# Substitutions in a minibinder against a YkgJ family cysteine cluster protein

The target is a YkgJ family cysteine cluster protein from Planctomycetota.

Target sequence: MDEVICKYRQLRADVDRQVDSLYAIHAQHIRCRQQCTDCCMNLTVWPVEFFAIVEDVRAAGIRPVFDEAALCGFLKDDLCQIYSFRPIICRTHGLPLVYLDDRGDEPRHCVIFCQKNFTAPEADAIEFGPDNTLDMEEANQSLARLHTAYLESGGPAGRDEQGRMALSRLIEFL

Starting minibinder sequence: QGYRLSPRVTERDGELYLVARVRPDPGAERIFPFSVVYIVKVTDLAAAMANIEESAEEYAEEYVEAQEAAQ

Folding the sequences together gives this model.
Amino acid sequence: MDEVICKYRQLRADVDRQVDSLYAIHAQHIRCRQQCTDCCMNLTVWPVEFFAIVEDVRAAGIRPVFDEAALCGFLKDDLCQIYSFRPIICRTHGLPLVYLDDRGDEPRHCVIFCQKNFTAPEADAIEFGPDNTLDMEEANQSLARLHTAYLESGGPAGRDEQGRMALSRLIEFL
Amino acid sequence: QGYRLSPRVTERDGELYLVARVRPDPGAERIFPFSVVYIVKVTDLAAAMANIEESAEEYAEEYVEAQEAAQ
Repeated sequence: MDEVICKYRQLRADVDRQVDSLYAIHAQHIRCRQQCTDCCMNLTVWPVEFFAIVEDVRAAGIRPVFDEAALCGFLKDDLCQIYSFRPIICRTHGLPLVYLDDRGDEPRHCVIFCQKNFTAPEADAIEFGPDNTLDMEEANQSLARLHTAYLESGGPAGRDEQGRMALSRLIEFL
Repeated sequence: QGYRLSPRVTERDGELYLVARVRPDPGAERIFPFSVVYIVKVTDLAAAMANIEESAEEYAEEYVEAQEAAQ
């Protein structure tokens, strides 16, 4: 279990480095900031990610309060109470993320980002590719492999139909 | 429908690609919080464009349905 959590934190650190690079590459096109909440939502995550966050929040001594009426219950005054310990998806939201779209006859790539980003006309000419995007398809596959390893090492199973944990359950483990 | 497509053809490593951005119309941004850029290798341009248009329509419909369910 500890080895798998360590590998999760290595993946998260690698994602953070790519996020920093994308902010630098696309500085004139990105409007994302900490107080922007447009992408916040209640999430489910794999248990390996969930329990890594539990450990981080416990170690920080933070006691978040969950607001069931909000779009993401960890928001308080437009700030995320667990910002430093956010799931990988929350760290990447709004940036140009590559997904595989498998509708139709052949799979194809799509790049998804916040509609407030890349709004200038010159942004339409940007050639998105591996050097200026984050491969979220690969990140999600890496997370799923880590979750499988987590279960094989004796880690707890997820609580929903897909084997995931609602992030809101974090408050039950603090 | 609340969105527009901005298609163009580009070449990458000797292959042709159709690149089409789905952008919310002015005033529809609350419905479509994300922009999508489809990147499709072209073997038949008309077929590639029709496929992207269908995918964009389905994407837009999912957002409308999610917004109505939240109300």

All structures and binding outcomes described here are computational predictions, not measurements.

## Step 1: R8M, R21V, S35W, V37M

Introducing R8M, R21V, S35W and V37M into the starting binder is predicted to destabilize the complex severely, so the parent sequence, the best design so far, is kept. In the parent, binder R8 and R21 form salt bridges with target E127 and D124, while binder S35 and V37 pair backbone to backbone with target F113 and V111. The variant cannot be placed reliably on the target. Lost charge pairs and crowding of the paired strands are both plausible causes.

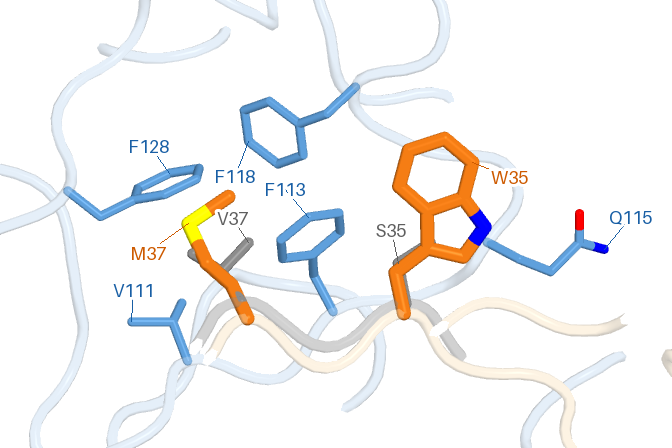
S35W and V37M near target V111, F113 and F128, with old side chains in gray, new ones in orange and target residues in blue. Dashes in these pictures mark polar contacts in a single prediction; the text follows the consensus of the predictions, so the two can differ.

## Step 2: R21E, S35L

With R21E and S35L, computed binding goes down. Binder R21 lies against target F113 and F118 and pairs with D124, whereas E21 has no lasting contact, perhaps because the two acidic side chains repel. Binder L35 keeps the strand pairing and reaches target Q115, but binder R8 loses its polar contacts. The pair is discarded.

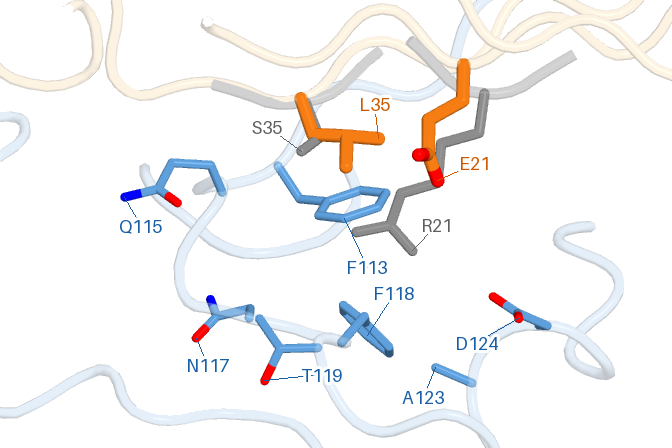
S35L and R21E with target F113, Q115, F118 and D124.

## Step 3: R8E, E29Q, S35N, E62K

Predicted affinity is lower for R8E, E29Q, S35N and E62K, and the parent sequence stands. The charge reversals remove the salt bridges from binder R8 to target E127 and from binder E62 to target R103. Binder Q29 and N35 preserve the contacts of the residues they replace. The reversals are likely contributors, although no substitution is isolated here.

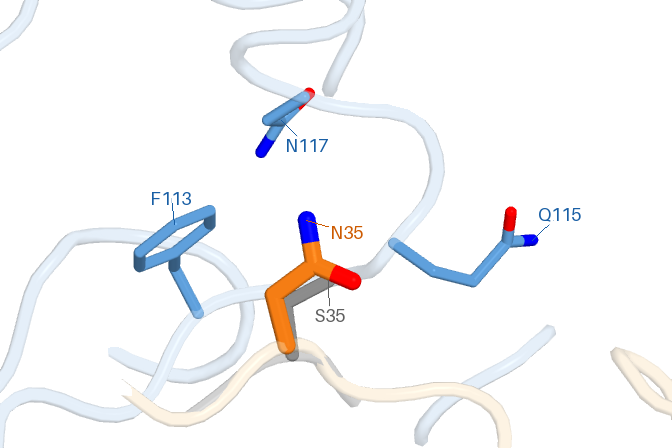
S35N beside target F113, Q115 and N117.

## Step 4: E29R, V37P, V40A, E62Q

The set E29R, V37P, V40A and E62Q is predicted to be highly damaging and is dropped. No reliable binding mode emerges. In the parent, binder V37 hydrogen-bonds to the backbone of target V111 and rests against F113 and F128. Proline lacks an amide hydrogen and fits poorly in a paired strand, so it may disrupt this region. The set also removes the charge with which binder E62 pairs with target R103.

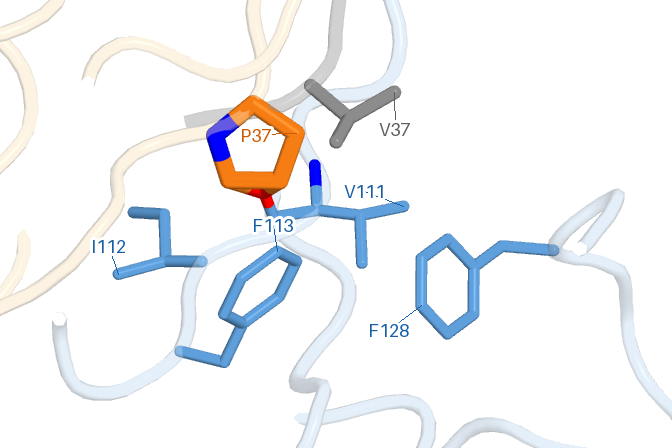
V37P with target V111, I112, F113 and F128.

## Step 5: E29D

The modelled interface deteriorates with E29D alone, which is not retained. Binder E29 reaches from a loop to target Q115, but aspartate, one methylene shorter, holds no contact. Packing of binder F34 on target C114 and of binder V37 on target F128 also disappears. Since the charge is unchanged, reach or loop shape probably matters.

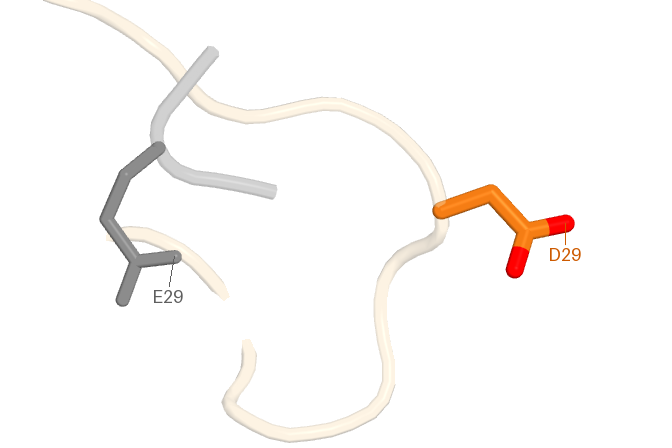
E29D, with the old binder overlaid on the new pose and no target residue near enough to draw.

## Step 6: R8Q, R21N, R23D, E58G

Computed binding goes down sharply with R8Q, R21N, R23D and E58G, leaving the parent sequence in place. Each replaced binder residue forms a salt bridge: R8 with target E127, R21 and R23 with target D124, and E58 with target R103. The variant has no dependable docked position, which suggests that these complementary charges matter collectively.

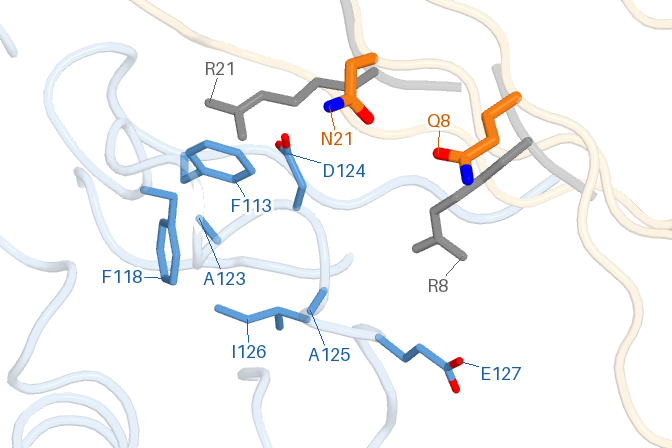
R21N and R8Q near target F113, F118, D124 and E127.

## Step 7: S35M

On its own, S35M is predicted to destabilize the complex and is set aside. Methionine keeps serine's backbone hydrogen bond and packing with target F113 and adds contact with target Q115, so the contacts do not explain the decline. Every variant with a larger residue at binder position 35 has so far fared worse, suggesting a preference for a small side chain.

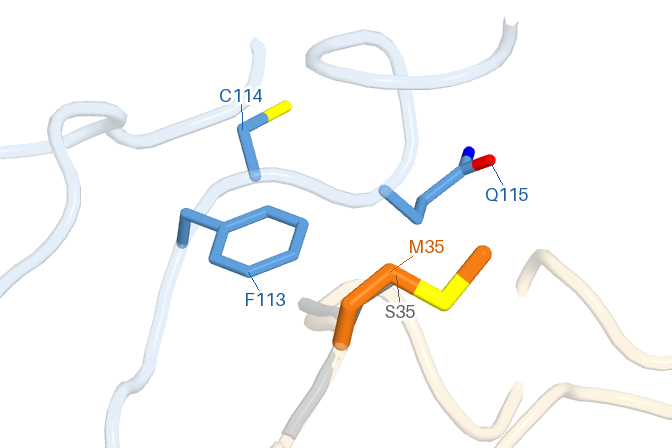
S35M alongside target F113, C114 and Q115.

## Step 8: G2L, T43R

Together, G2L and T43R are predicted to be advantageous, and both enter the parent sequence. Neither loop position holds a steady contact with the target before or after. Elsewhere, binder Y59 gains packing against target I112, while binder R12 and F34 lose some contacts. These mixed shifts offer no clear explanation, and neither substitution can be credited alone.

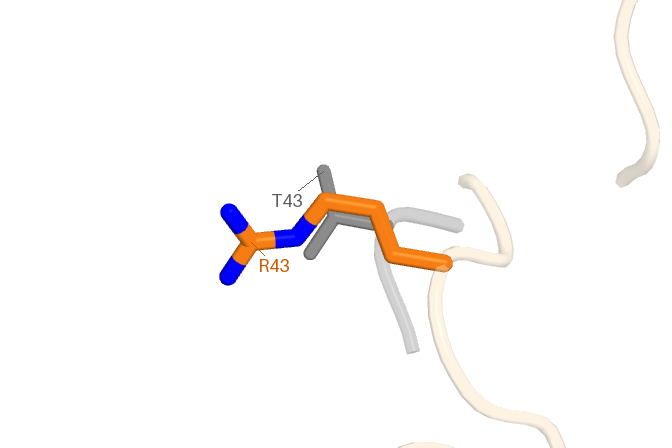
T43R, with no target residue close enough to be shown.

## Step 9: E62W

E62W lowers predicted affinity and is not carried forward. Binder E62, on the helix, forms a salt bridge with target R103, whereas tryptophan finds no stable partner. The contact between binder Y59 and target I112 is also lost. An acidic side chain appears to suit this position, consistent with the poorer variants containing E62K and E62Q.

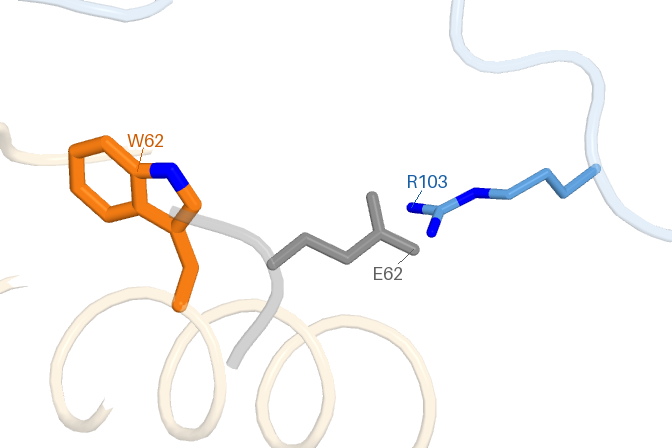
E62W and target R103.

## Step 10: S55A

The modelled interface improves with S55A, which joins the parent sequence. Binder S55 hydrogen-bonds to target R108, and alanine instead packs against that residue. New contacts also form between binder Y38 and target R108, binder R43 and target E106, and the backbone of binder E29 and target Q115. Alanine may help by favoring the helix and offering a nonpolar surface to the arginine's aliphatic stem.

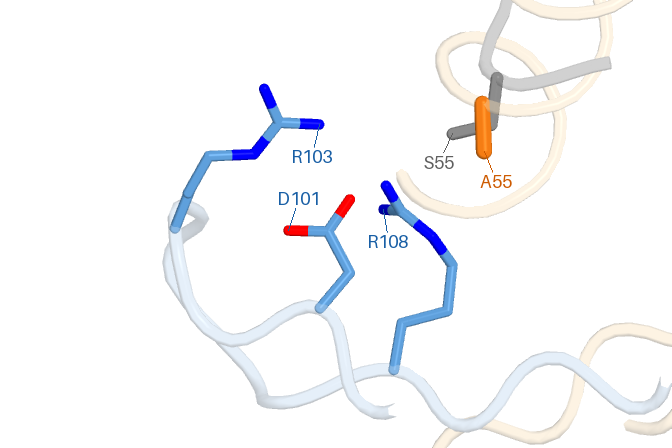
S55A near target D101, R103 and R108.

## Step 11: R4S, R8L, F32L, N51Q

When R4S, R8L, F32L and N51Q are combined, computed binding goes up, and all four are retained. Binder N51 hydrogen-bonds to target R108, while the longer Q51 bonds to the backbone of target E106. Binder position 4 still has no steady contact, and position 32 still only grazes target Q115. R8L gives up the interactions with target I126 and E127. With these and other contacts lost, the gain is not readily explained, and it need not reflect a benefit from every substitution.

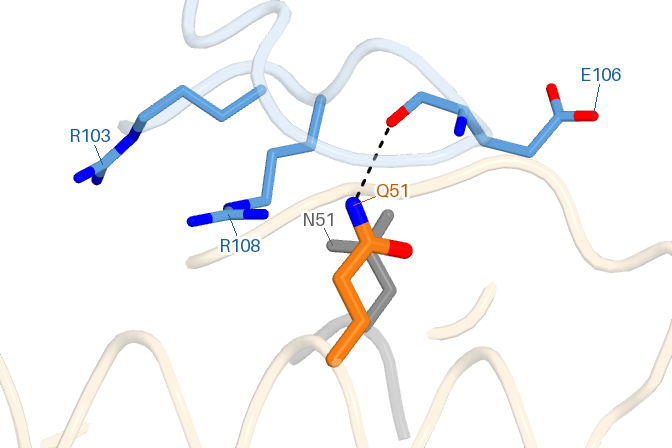
N51Q with target R103, E106 and R108.

## Step 12: K41R

K41R is predicted to be tolerated, with essentially no change, and the parent sequence keeps its lysine. Both side chains merely brush target E106, so exchanging one positive residue for another probably alters little.

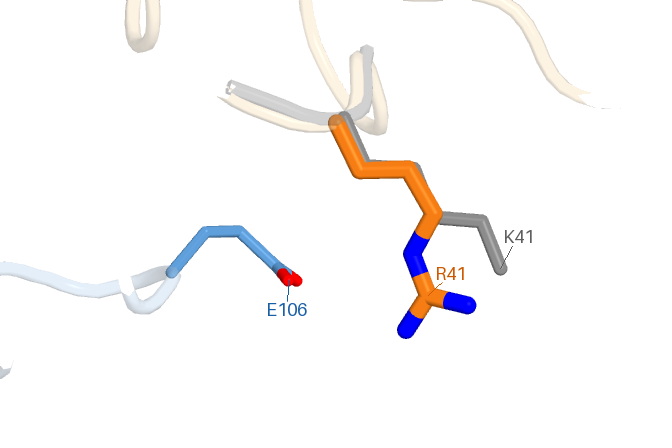
K41R next to target E106.

## Step 13: R21M, S35D

Predicted affinity is far lower with R21M and S35D, which are rejected. The model finds no trustworthy arrangement of the two chains. Methionine cannot reproduce the salt bridge from binder R21 to target D124 or its hydrogen bond to the backbone of target F118. Aspartate puts a charge where binder S35 lies against the aromatic target F113. Either or both could be responsible.

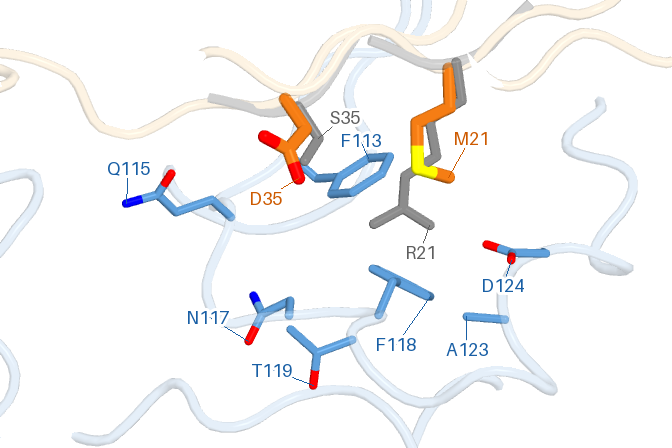
S35D and R21M with target F113, Q115, F118 and D124.

## Step 14: S6T, L8R, G27D, R30Y

The combination of S6T, L8R, G27D and R30Y is predicted to stabilize the complex and becomes the parent sequence. Unlike L8, the restored binder R8 hydrogen-bonds to the backbones of target D124 and I126 and pairs with E127. The other three positions make no persistent contact. Binder R21 also regains packing on target F118, and binder R23 bonds to the backbone of target T119. The returning arginine is a plausible contributor, though it is not tested alone.

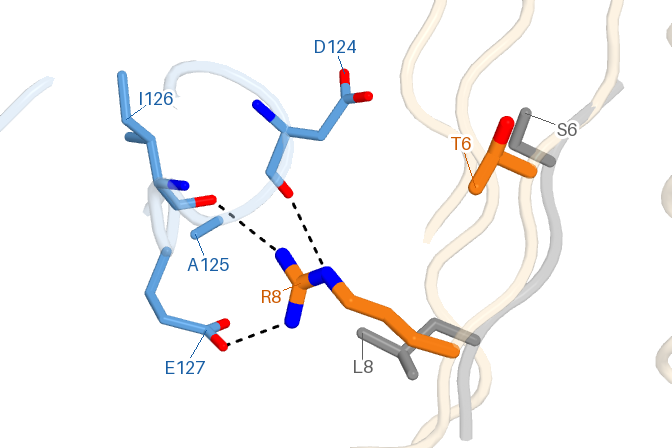
L8R and S6T with target D124, A125, I126 and E127.

## Step 15: V37W

V37W is predicted to be damaging, so valine stays. Tryptophan preserves the backbone bond to target V111 and the packing on target F113 and F128, and it also reaches target D124. However, binder R21 no longer packs against target F118, which suggests that the bulky ring disturbs the neighboring arginine site.

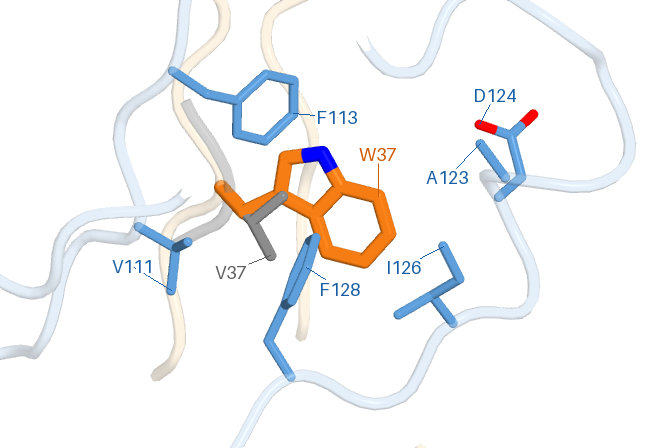
V37W among target V111, F113, D124 and F128.

## Resulting design

The best design overall comes from step 14, and its predicted affinity is much higher than that of the starting binder. It carries G2L, R4S, S6T, G27D, R30Y, F32L, T43R, N51Q and S55A, and its interface is modelled with confidence.

Final sequence: QLYSLTPRVTERDGELYLVARVRPDPDAEYILPFSVVYIVKVRDLAAAMAQIEEAAEEYAEEYVEAQEAAQ

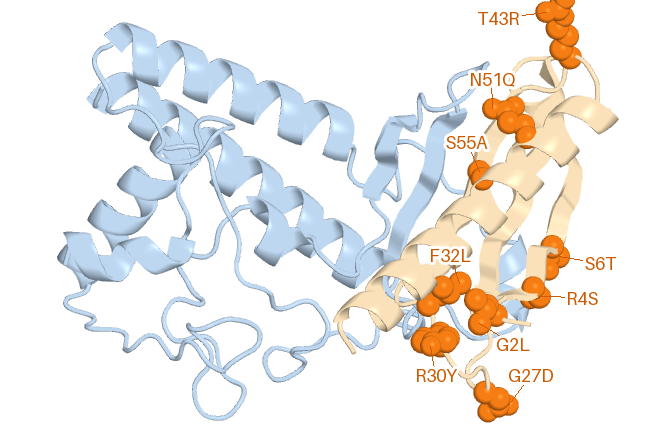
The whole final complex, with the target in pale blue, the binder in pale orange and side chains that differ from the start as orange spheres.

## What the predictions favor against this target

The predictions favor a binder that pairs with the target's strand, using the backbones of binder P33, S35, V37 and I39 to meet target Q115, F113, V111 and H109. Along this segment they favor a small serine at position 35 and a compact valine at 37, with binder F34, V36, Y38 and V40 supplying further packing.

Complementary charges flank the strand. Arginines at binder positions 8, 21 and 23 suit the acidic stretch containing target D124 and E127, although one improved design lacks R8. On the binder helix, E58 and E62 pair with target R103, and alanine is preferred to serine at 55. In the loop, glutamate does better than aspartate at binder position 29.

The predictions argue against larger residues at binder position 35, bulk or proline at 37, and replacing R21 or E62, though some of this evidence comes only from combined substitutions. Added contact is not enough in itself: S35M and V37W each reach more of the target, yet both lower computed binding.